The target was the glycine cleavage system H protein, a small lipoyl carrier that shuttles intermediates between the enzymes of glycine breakdown.

Target sequence: MADLHYPADLRYTKEHEWIRVEGNVGTVGITAFAQDQLGDVVFVEVPAVGAEVVQGKQFGTVESVKTVSDLFSPVSGKVVEVNKALEDHPELVNQDPYGQGWMIKVELKDPAELDALMDSAAYQAFLKEAGH

Starting binder sequence: MSLLEEWEEERALNIKQVALYQRLLAHPENSSPAKVARARKRLVTYQADLVDVEEKIRRYKAQ

Predicted complex (target, then binder):
């Protein structure tokens, strides 16, 4: 198992999504672990700007060469931005999962929802307990 | 993994792939023309793959 990076400024879900909160807006993507497990990403489906997302519910879909997986939202709110670069460059999810591979930006409906998410240390412990 | 198990996993993946591209193509105005064209090709491929794997499963179960 390669050593993978899990930035300390993020919060994480058990479904391997991350969120970076700046003010009242959260940027969402999938972790280094998730992209490593998926393999080469060939397609990302995200909702349109203006759509509502709900904590723990599907917001999109990712297709890799090996599988098709659901994406679950870390928080509830309104989608205010989507990463259009992923239309033609889905490989950015593999290459830079915490930067250029971001997927949606959500205006937070309820900041208290962040309390249900793991910090980096907790997420890494979670992965270790699952045998990773 | 048995051959039947491999075909059933392939079938399950093909079903998800078909559904994904059908959803995209239900609203083609939400994507660039190039993305729509790629999706149409992939949908045709995955639909054919699904037919093929379902036939393999059918023949195996009929033996």

The site lay across target strands carrying V42, F43, E45, T61, E63, T67 and V68, bordered by loop residues V65 and K66 and helical residues K84, E87 and D88. The binder was a 63-residue minibinder that met this surface with two helices. All structures and binding outcomes described here were computed, and none was measured. Each trial was compared with the best design up to that point, called the parent sequence.

Trial 1 made the replacement Y21E in the binder's first helix, where the tyrosine lay against target F43 and E63 and hydrogen-bonded to E63. The predicted effect was negative, and the starting design was kept. The variant could not be placed reliably on the target. Glutamate probably failed to replace the ring's packing while also bringing a negative charge up to E63.

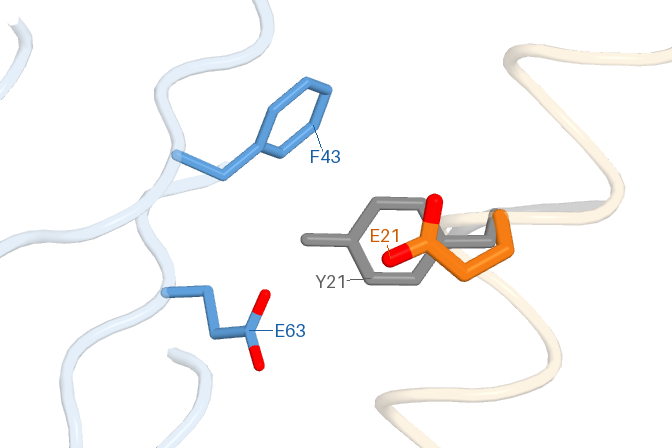
Y21E laid onto the earlier pose, with the old side chain in gray, the new one in orange, and target F43 and E63 in blue. The close-ups each come from a single predicted structure, whose polar contacts are dashed; some don't hold up in repeat predictions, and the text doesn't count them.

Trial 2 introduced K35R in the second helix, at a lysine that touched target F43 and E87. Predicted affinity increased greatly, and the variant became the parent sequence. Arginine preserved that packing and added a hydrogen bond to the backbone of target V44, plausibly because its guanidinium group reached farther and offered more donors. Elsewhere, binder L13 picked up target V68, while binder R23 lost its hydrogen bond to target T61.

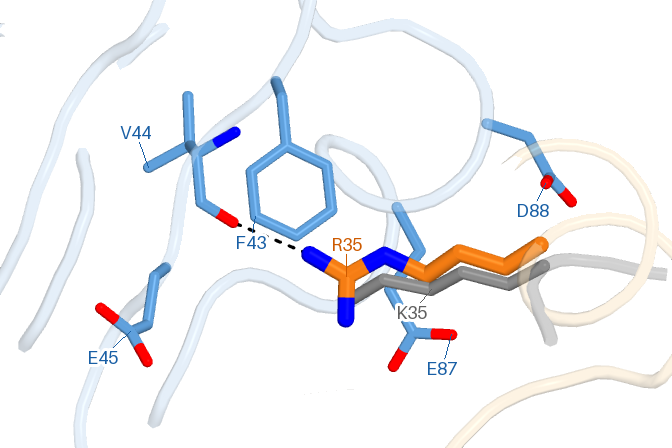
K35R beside target F43, V44 and E87.

Trial 3 combined Q17R, R23H and R35Q. On the target, Q17 had hydrogen-bonded to E63, R23 had formed a salt bridge with E45, and R35 had engaged F43, E87 and the V44 backbone. The combination ranked far lower and was dropped. R17 made a salt bridge with E63 and a hydrogen bond to the target's V65 backbone, but H23 held E45 by a hydrogen bond alone, and Q35 touched only F43. Losing the E45 salt bridge may have mattered, although the replacements could not be judged separately.

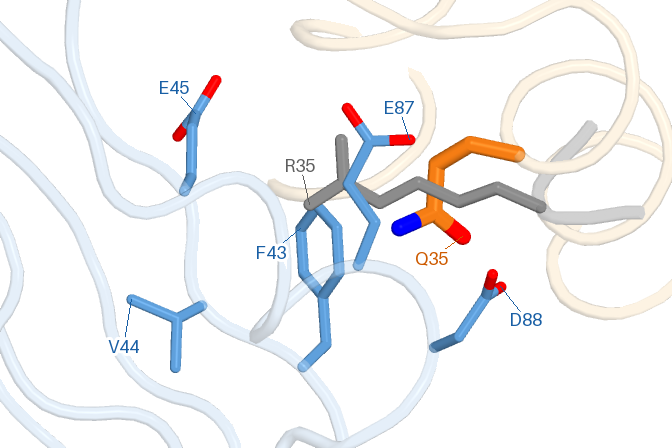
R35Q near target F43, V44 and E87.

Trial 4 joined Q17R and R35Q with L24V. Binder L24 had rested on target F43, with Q17 and R35 engaged as before. The modelled interaction got stronger, and all three replacements entered the parent sequence. R17 again reached target E63 and the V65 backbone, V24 stayed on F43, and Q35 met F43 and E87. Binder L20 gained contact with E63, while binder R23 and S32 gained hydrogen bonds to T61 and E87, respectively. The contrast with trial 3 could have come from retaining R23, introducing V24, or both.

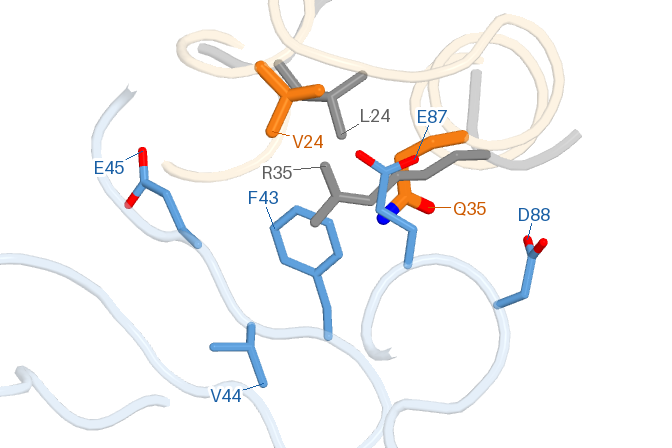
R35Q and L24V around target F43, E45 and E87.

In trial 5, R38K replaced a second-helix arginine that hydrogen-bonded to the backbone of target E87 and formed a salt bridge with D88. Predicted affinity was essentially unchanged, so R38 stayed. Lysine kept the backbone bond, gave up the salt bridge and leaned on target F43. Either the D88 pairing contributed little or the new packing made up for it.

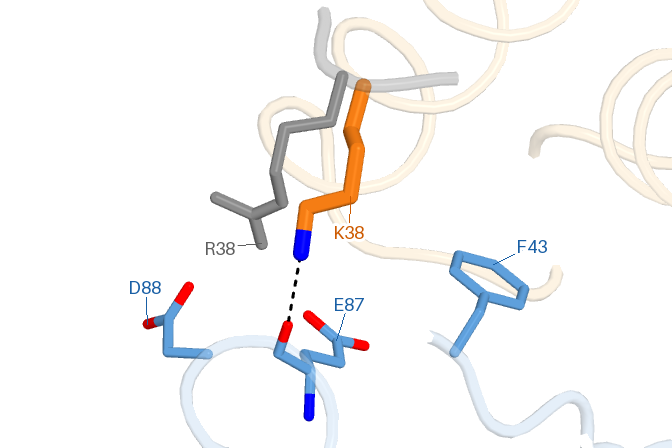
R38K with target F43, E87 and D88.

Trial 6 tested L20E, at a first-helix leucine nestled among target F43, E45, T61 and E63. The result was a large predicted loss, and the replacement was discarded. No dependable bound arrangement emerged. A carboxylate here would probably have had to shed water and sit between target glutamates, while offering F43 little nonpolar surface.

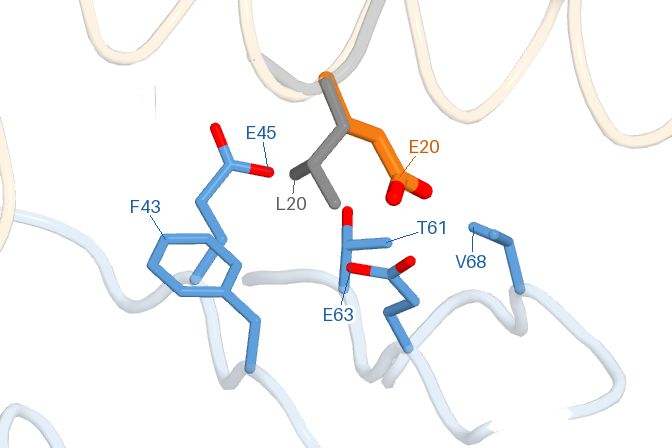
L20E overlaid on the earlier pose, among target F43, E45, T61 and E63.

Trial 7 made R23M, changing the first-helix arginine that paired with target E45 and hydrogen-bonded to T61. The variant ranked lower, and arginine was retained. Methionine only grazed E45. Its side chain was long but uncharged, which suggested that reach alone could not stand in for arginine's polar interactions.

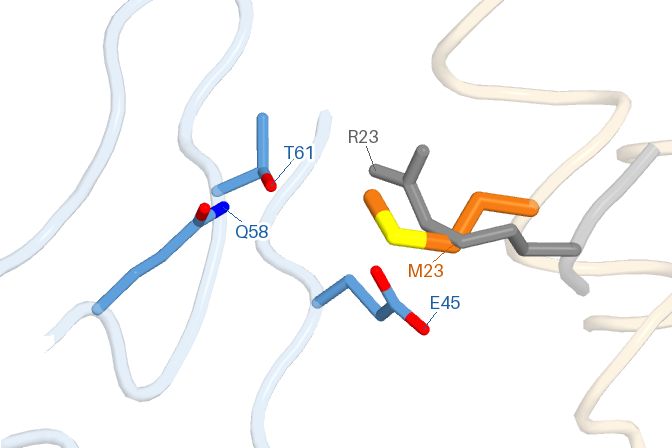
R23M facing target E45, Q58 and T61.

Trial 8 brought together L13F, R23Y and N30L. Binder L13 had lain against target T67 and V68, R23 had held E45 and T61, and N30, in the binder's loop, had only brushed target A48 and E87. Predicted affinity decreased sharply, and none of the three was kept. The binder's position was too uncertain to assign new contacts. Removing the charge at position 23 was a plausible contributor, but the other replacements could also have done harm.

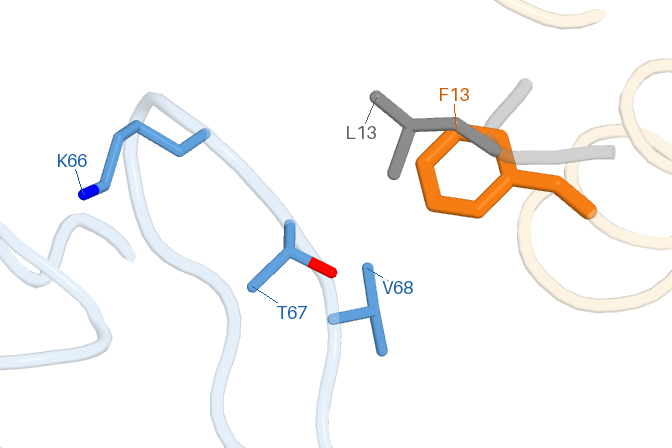
L13F next to target K66, T67 and V68.

Trial 9 reversed a charge with R17E. The arginine had formed a salt bridge with target E63 and a hydrogen bond to the V65 backbone. The modelled interaction got much weaker, leaving the parent sequence as it was. E17 touched target E63 and V68, with its negative charge close to that of E63, and binder L20 lost contact with E63. Turning an attraction into a repulsion was the likely cause.

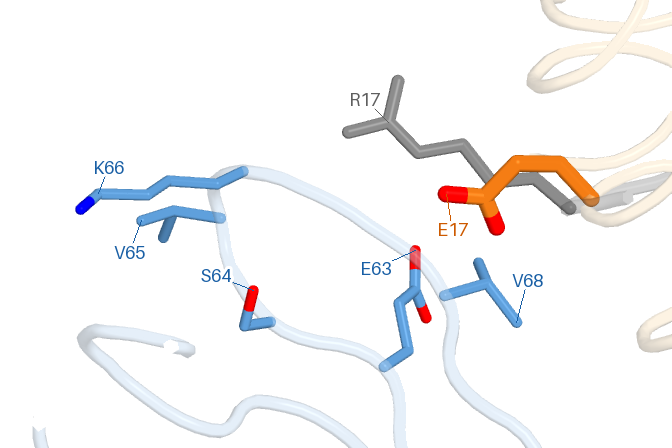
R17E alongside target E63, V65 and V68.

Trial 10 combined L20F, Y21R and S31M. Binder L20 had sat among target F43, E45, T61 and E63, Y21 had engaged F43 and E63, and the loop residue S31 had made marginal contact with E87. The predicted effect was strongly negative, and the set was rejected. It yielded no trustworthy placement on the target. Crowding by phenylalanine or loss of the tyrosine ring might have disrupted the packing around F43, but neither was isolated here.

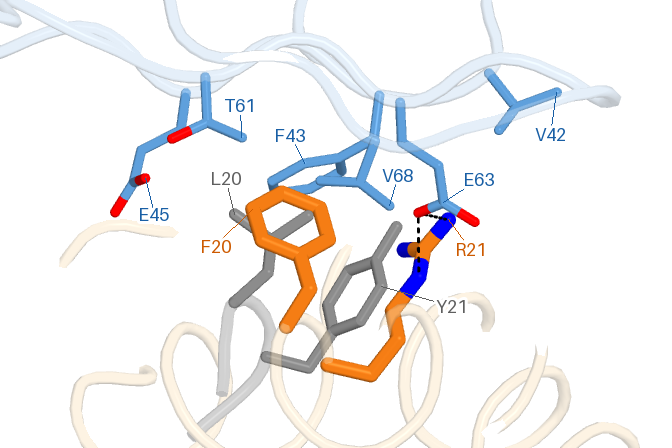
L20F and Y21R with target F43, E45, T61 and E63.

Trial 11 applied R23N to the arginine that linked target E45 and T61. This variant ranked far below the parent sequence and was set aside. Its contacts could not be established with confidence. Asparagine, being both neutral and short, probably could neither complement the charge of E45 nor easily span the distance to it.

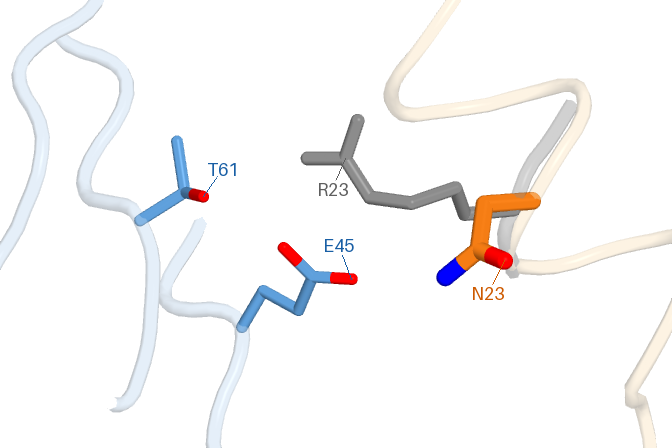
R23N superimposed on the earlier pose, opposite target E45 and T61.

In trial 12, L20I exchanged the leucine touching target F43, E45, T61 and E63 for its isomer. The ranking was about level, and the replacement was not adopted. Isoleucine kept F43 and T61 but met target V68 in place of the glutamates, and binder R23 lost its hydrogen bond to T61. The position appeared to tolerate a differently branched nonpolar side chain of the same size.

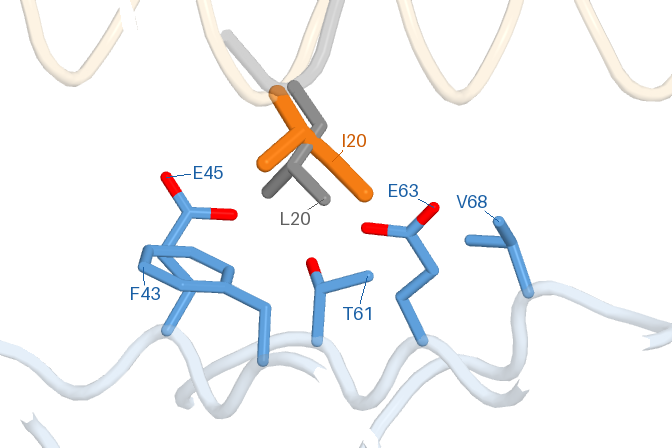
L20I among target F43, E45, T61, E63 and V68.

Trial 13 made L13H, R17N and Q35Y together. The old residues had contacted target T67 and V68 from position 13, E63 and V65 from position 17, and F43 and E87 from position 35. A large predicted loss followed, so the parent sequence stood. The modelled complex was too uncertain to interpret in detail. Asparagine could not have preserved the E63 salt bridge, but its share of the loss could not be separated from those of the more polar histidine and the bulkier tyrosine.

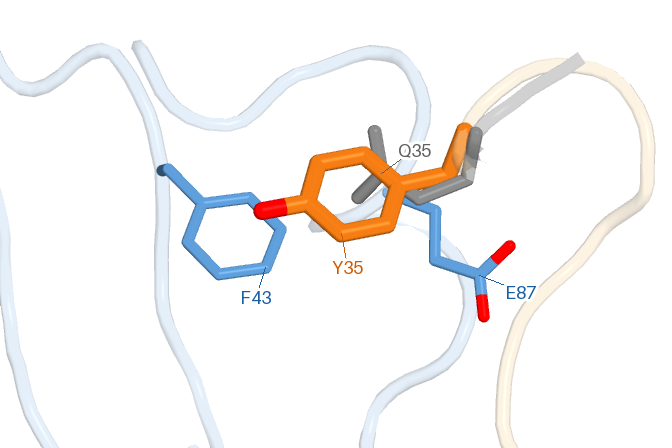
Q35Y laid onto the earlier pose, near target F43 and E87.

Trial 14 placed S31L in the binder's loop, where serine scarcely reached target E87. Predicted affinity decreased steeply, and serine was kept. Leucine found no consistent partner on the target. Neighboring S32 lost its backbone hydrogen bond to E87, and the packing of binder L13, L20 and V24 changed. An altered loop shape was possible, but the contacts did not explain the size of the effect, since the same S32 bond had vanished without penalty in trial 5.

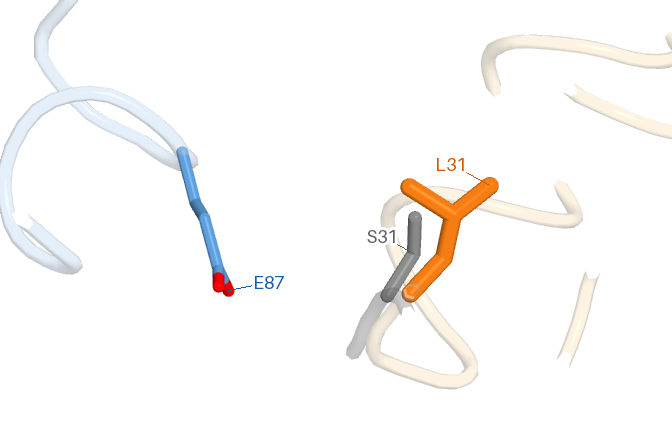
S31L and target E87.

Trial 15 tested K16I, at a first-helix lysine that lay against target V68. The modelled interaction became far weaker, and the variant was dropped. The binder shifted on the target, leaving I16 in only glancing contact with target V65 and binder R23 without its bond to T61. A shorter, branched side chain may have been unable to reach V68 as lysine had, and the lost charge may also have mattered on this acidic target.

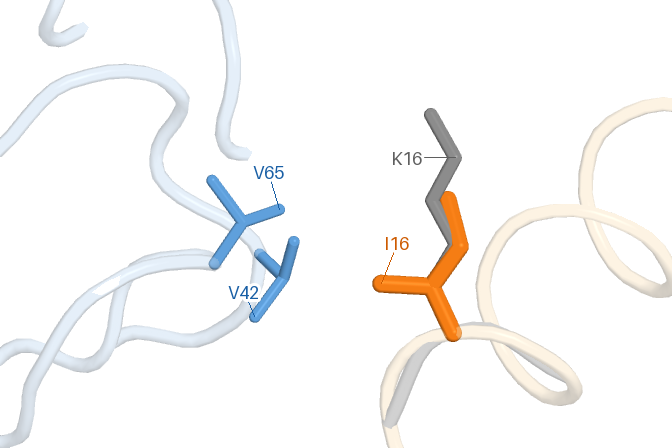
K16I with the old binder laid onto the new pose, showing target V42 and V65.

Trial 16 introduced R23K at the arginine that formed a salt bridge with target E45 and a hydrogen bond with T61. The predicted effect was roughly neutral, and R23 remained. Lysine lay along E45 and preserved the salt bridge, though not the T61 bond. Set beside the methionine and asparagine results, this suggested that positive charge was the main requirement at position 23.

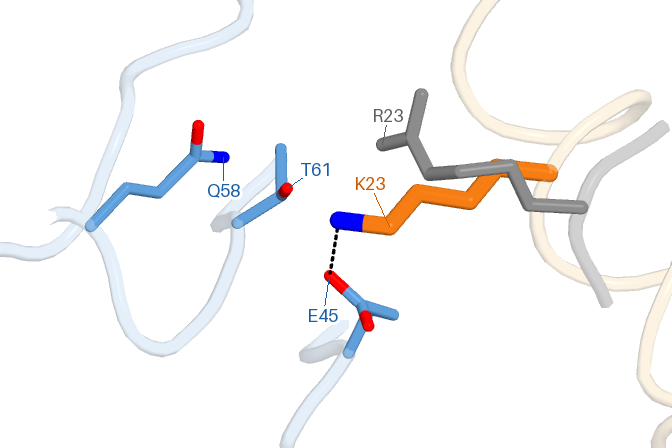
R23K beside target E45, Q58 and T61.

Trial 17 made L20M, at the leucine surrounded by target F43, E45, T61 and E63. It brought a predicted gain and was carried into the parent sequence. Methionine touched the same residues, and binder R23 now also packed against E45. The flexible, unbranched chain may have fitted this spot more closely than leucine or isoleucine while avoiding glutamate's charge, although the contacts alone did not establish that.

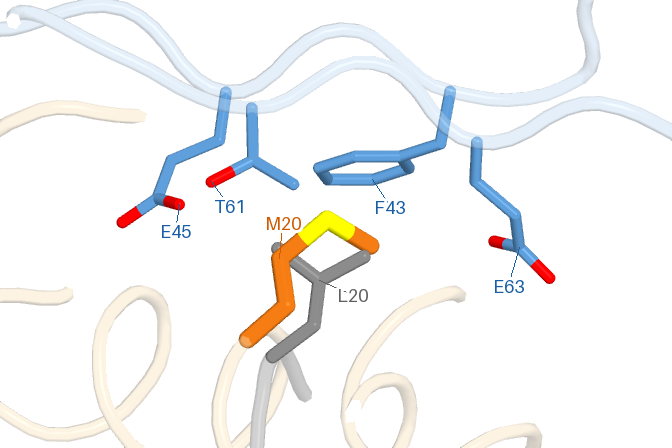
L20M amid target F43, E45, T61 and E63.

In trial 18, K16R replaced the lysine resting on target V68. Predicted affinity held about steady, and K16 was retained. Arginine kept the V68 packing and added a hydrogen bond to its backbone, while binder R23 lost its packing against E45. Together with trial 15, this suggested that either long, positively charged side chain suited the position.

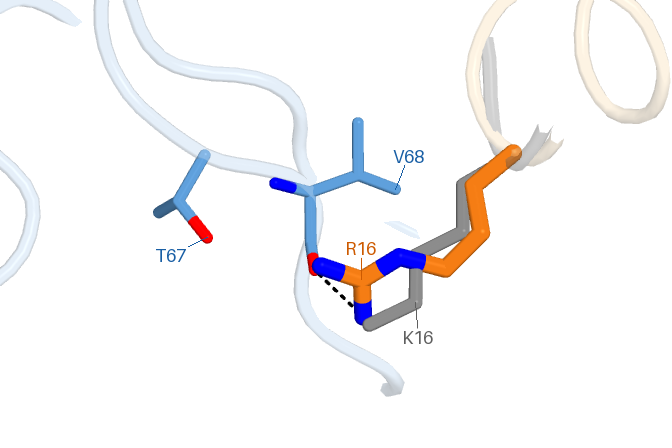
K16R next to target T67 and V68.

The best design overall came from trial 17 and carried Q17R, L20M, L24V and K35Q relative to the start. It ranked far higher than the starting design, and its interface was predicted with confidence.

Final binder sequence: MSLLEEWEEERALNIKRVAMYQRVLAHPENSSPAQVARARKRLVTYQADLVDVEEKIRRYKAQ

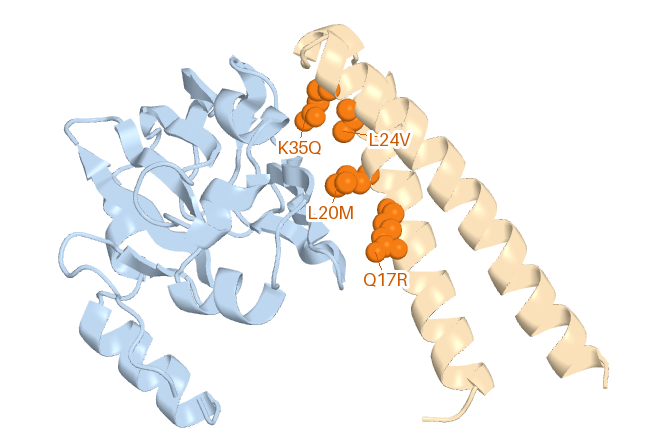
The whole final complex, with the target in pale blue, the binder in pale orange and the side chains that differ from the start as orange spheres.

The predictions favored a binder that covered target F43 with uncharged side chains and met the nearby glutamates with positive charges. The first helix carried most of the interface. Position 20 did best with methionine and accepted leucine or isoleucine, Y21 supplied a ring for F43 and a hydrogen bond to E63, and V24 added nonpolar cover. Around them, the favored residues were arginine at 17 facing target E63, arginine or lysine at 23 facing E45, and lysine or arginine at 16 against V68, with binder L13 packed on T67 and V68.

From the binder's loop and second helix, N30, S32, R38, R42 and Y46 made hydrogen bonds to the target, and lysine served about as well as arginine at 38. Arginine ranked far above lysine at 35, while the final glutamine, like R17 and V24, was adopted only as part of a combination. The predictions argued against glutamate at binder positions 17, 20 and 21, neutral residues at 23, isoleucine at 16, and leucine at 31, even though that loop position hardly met the target.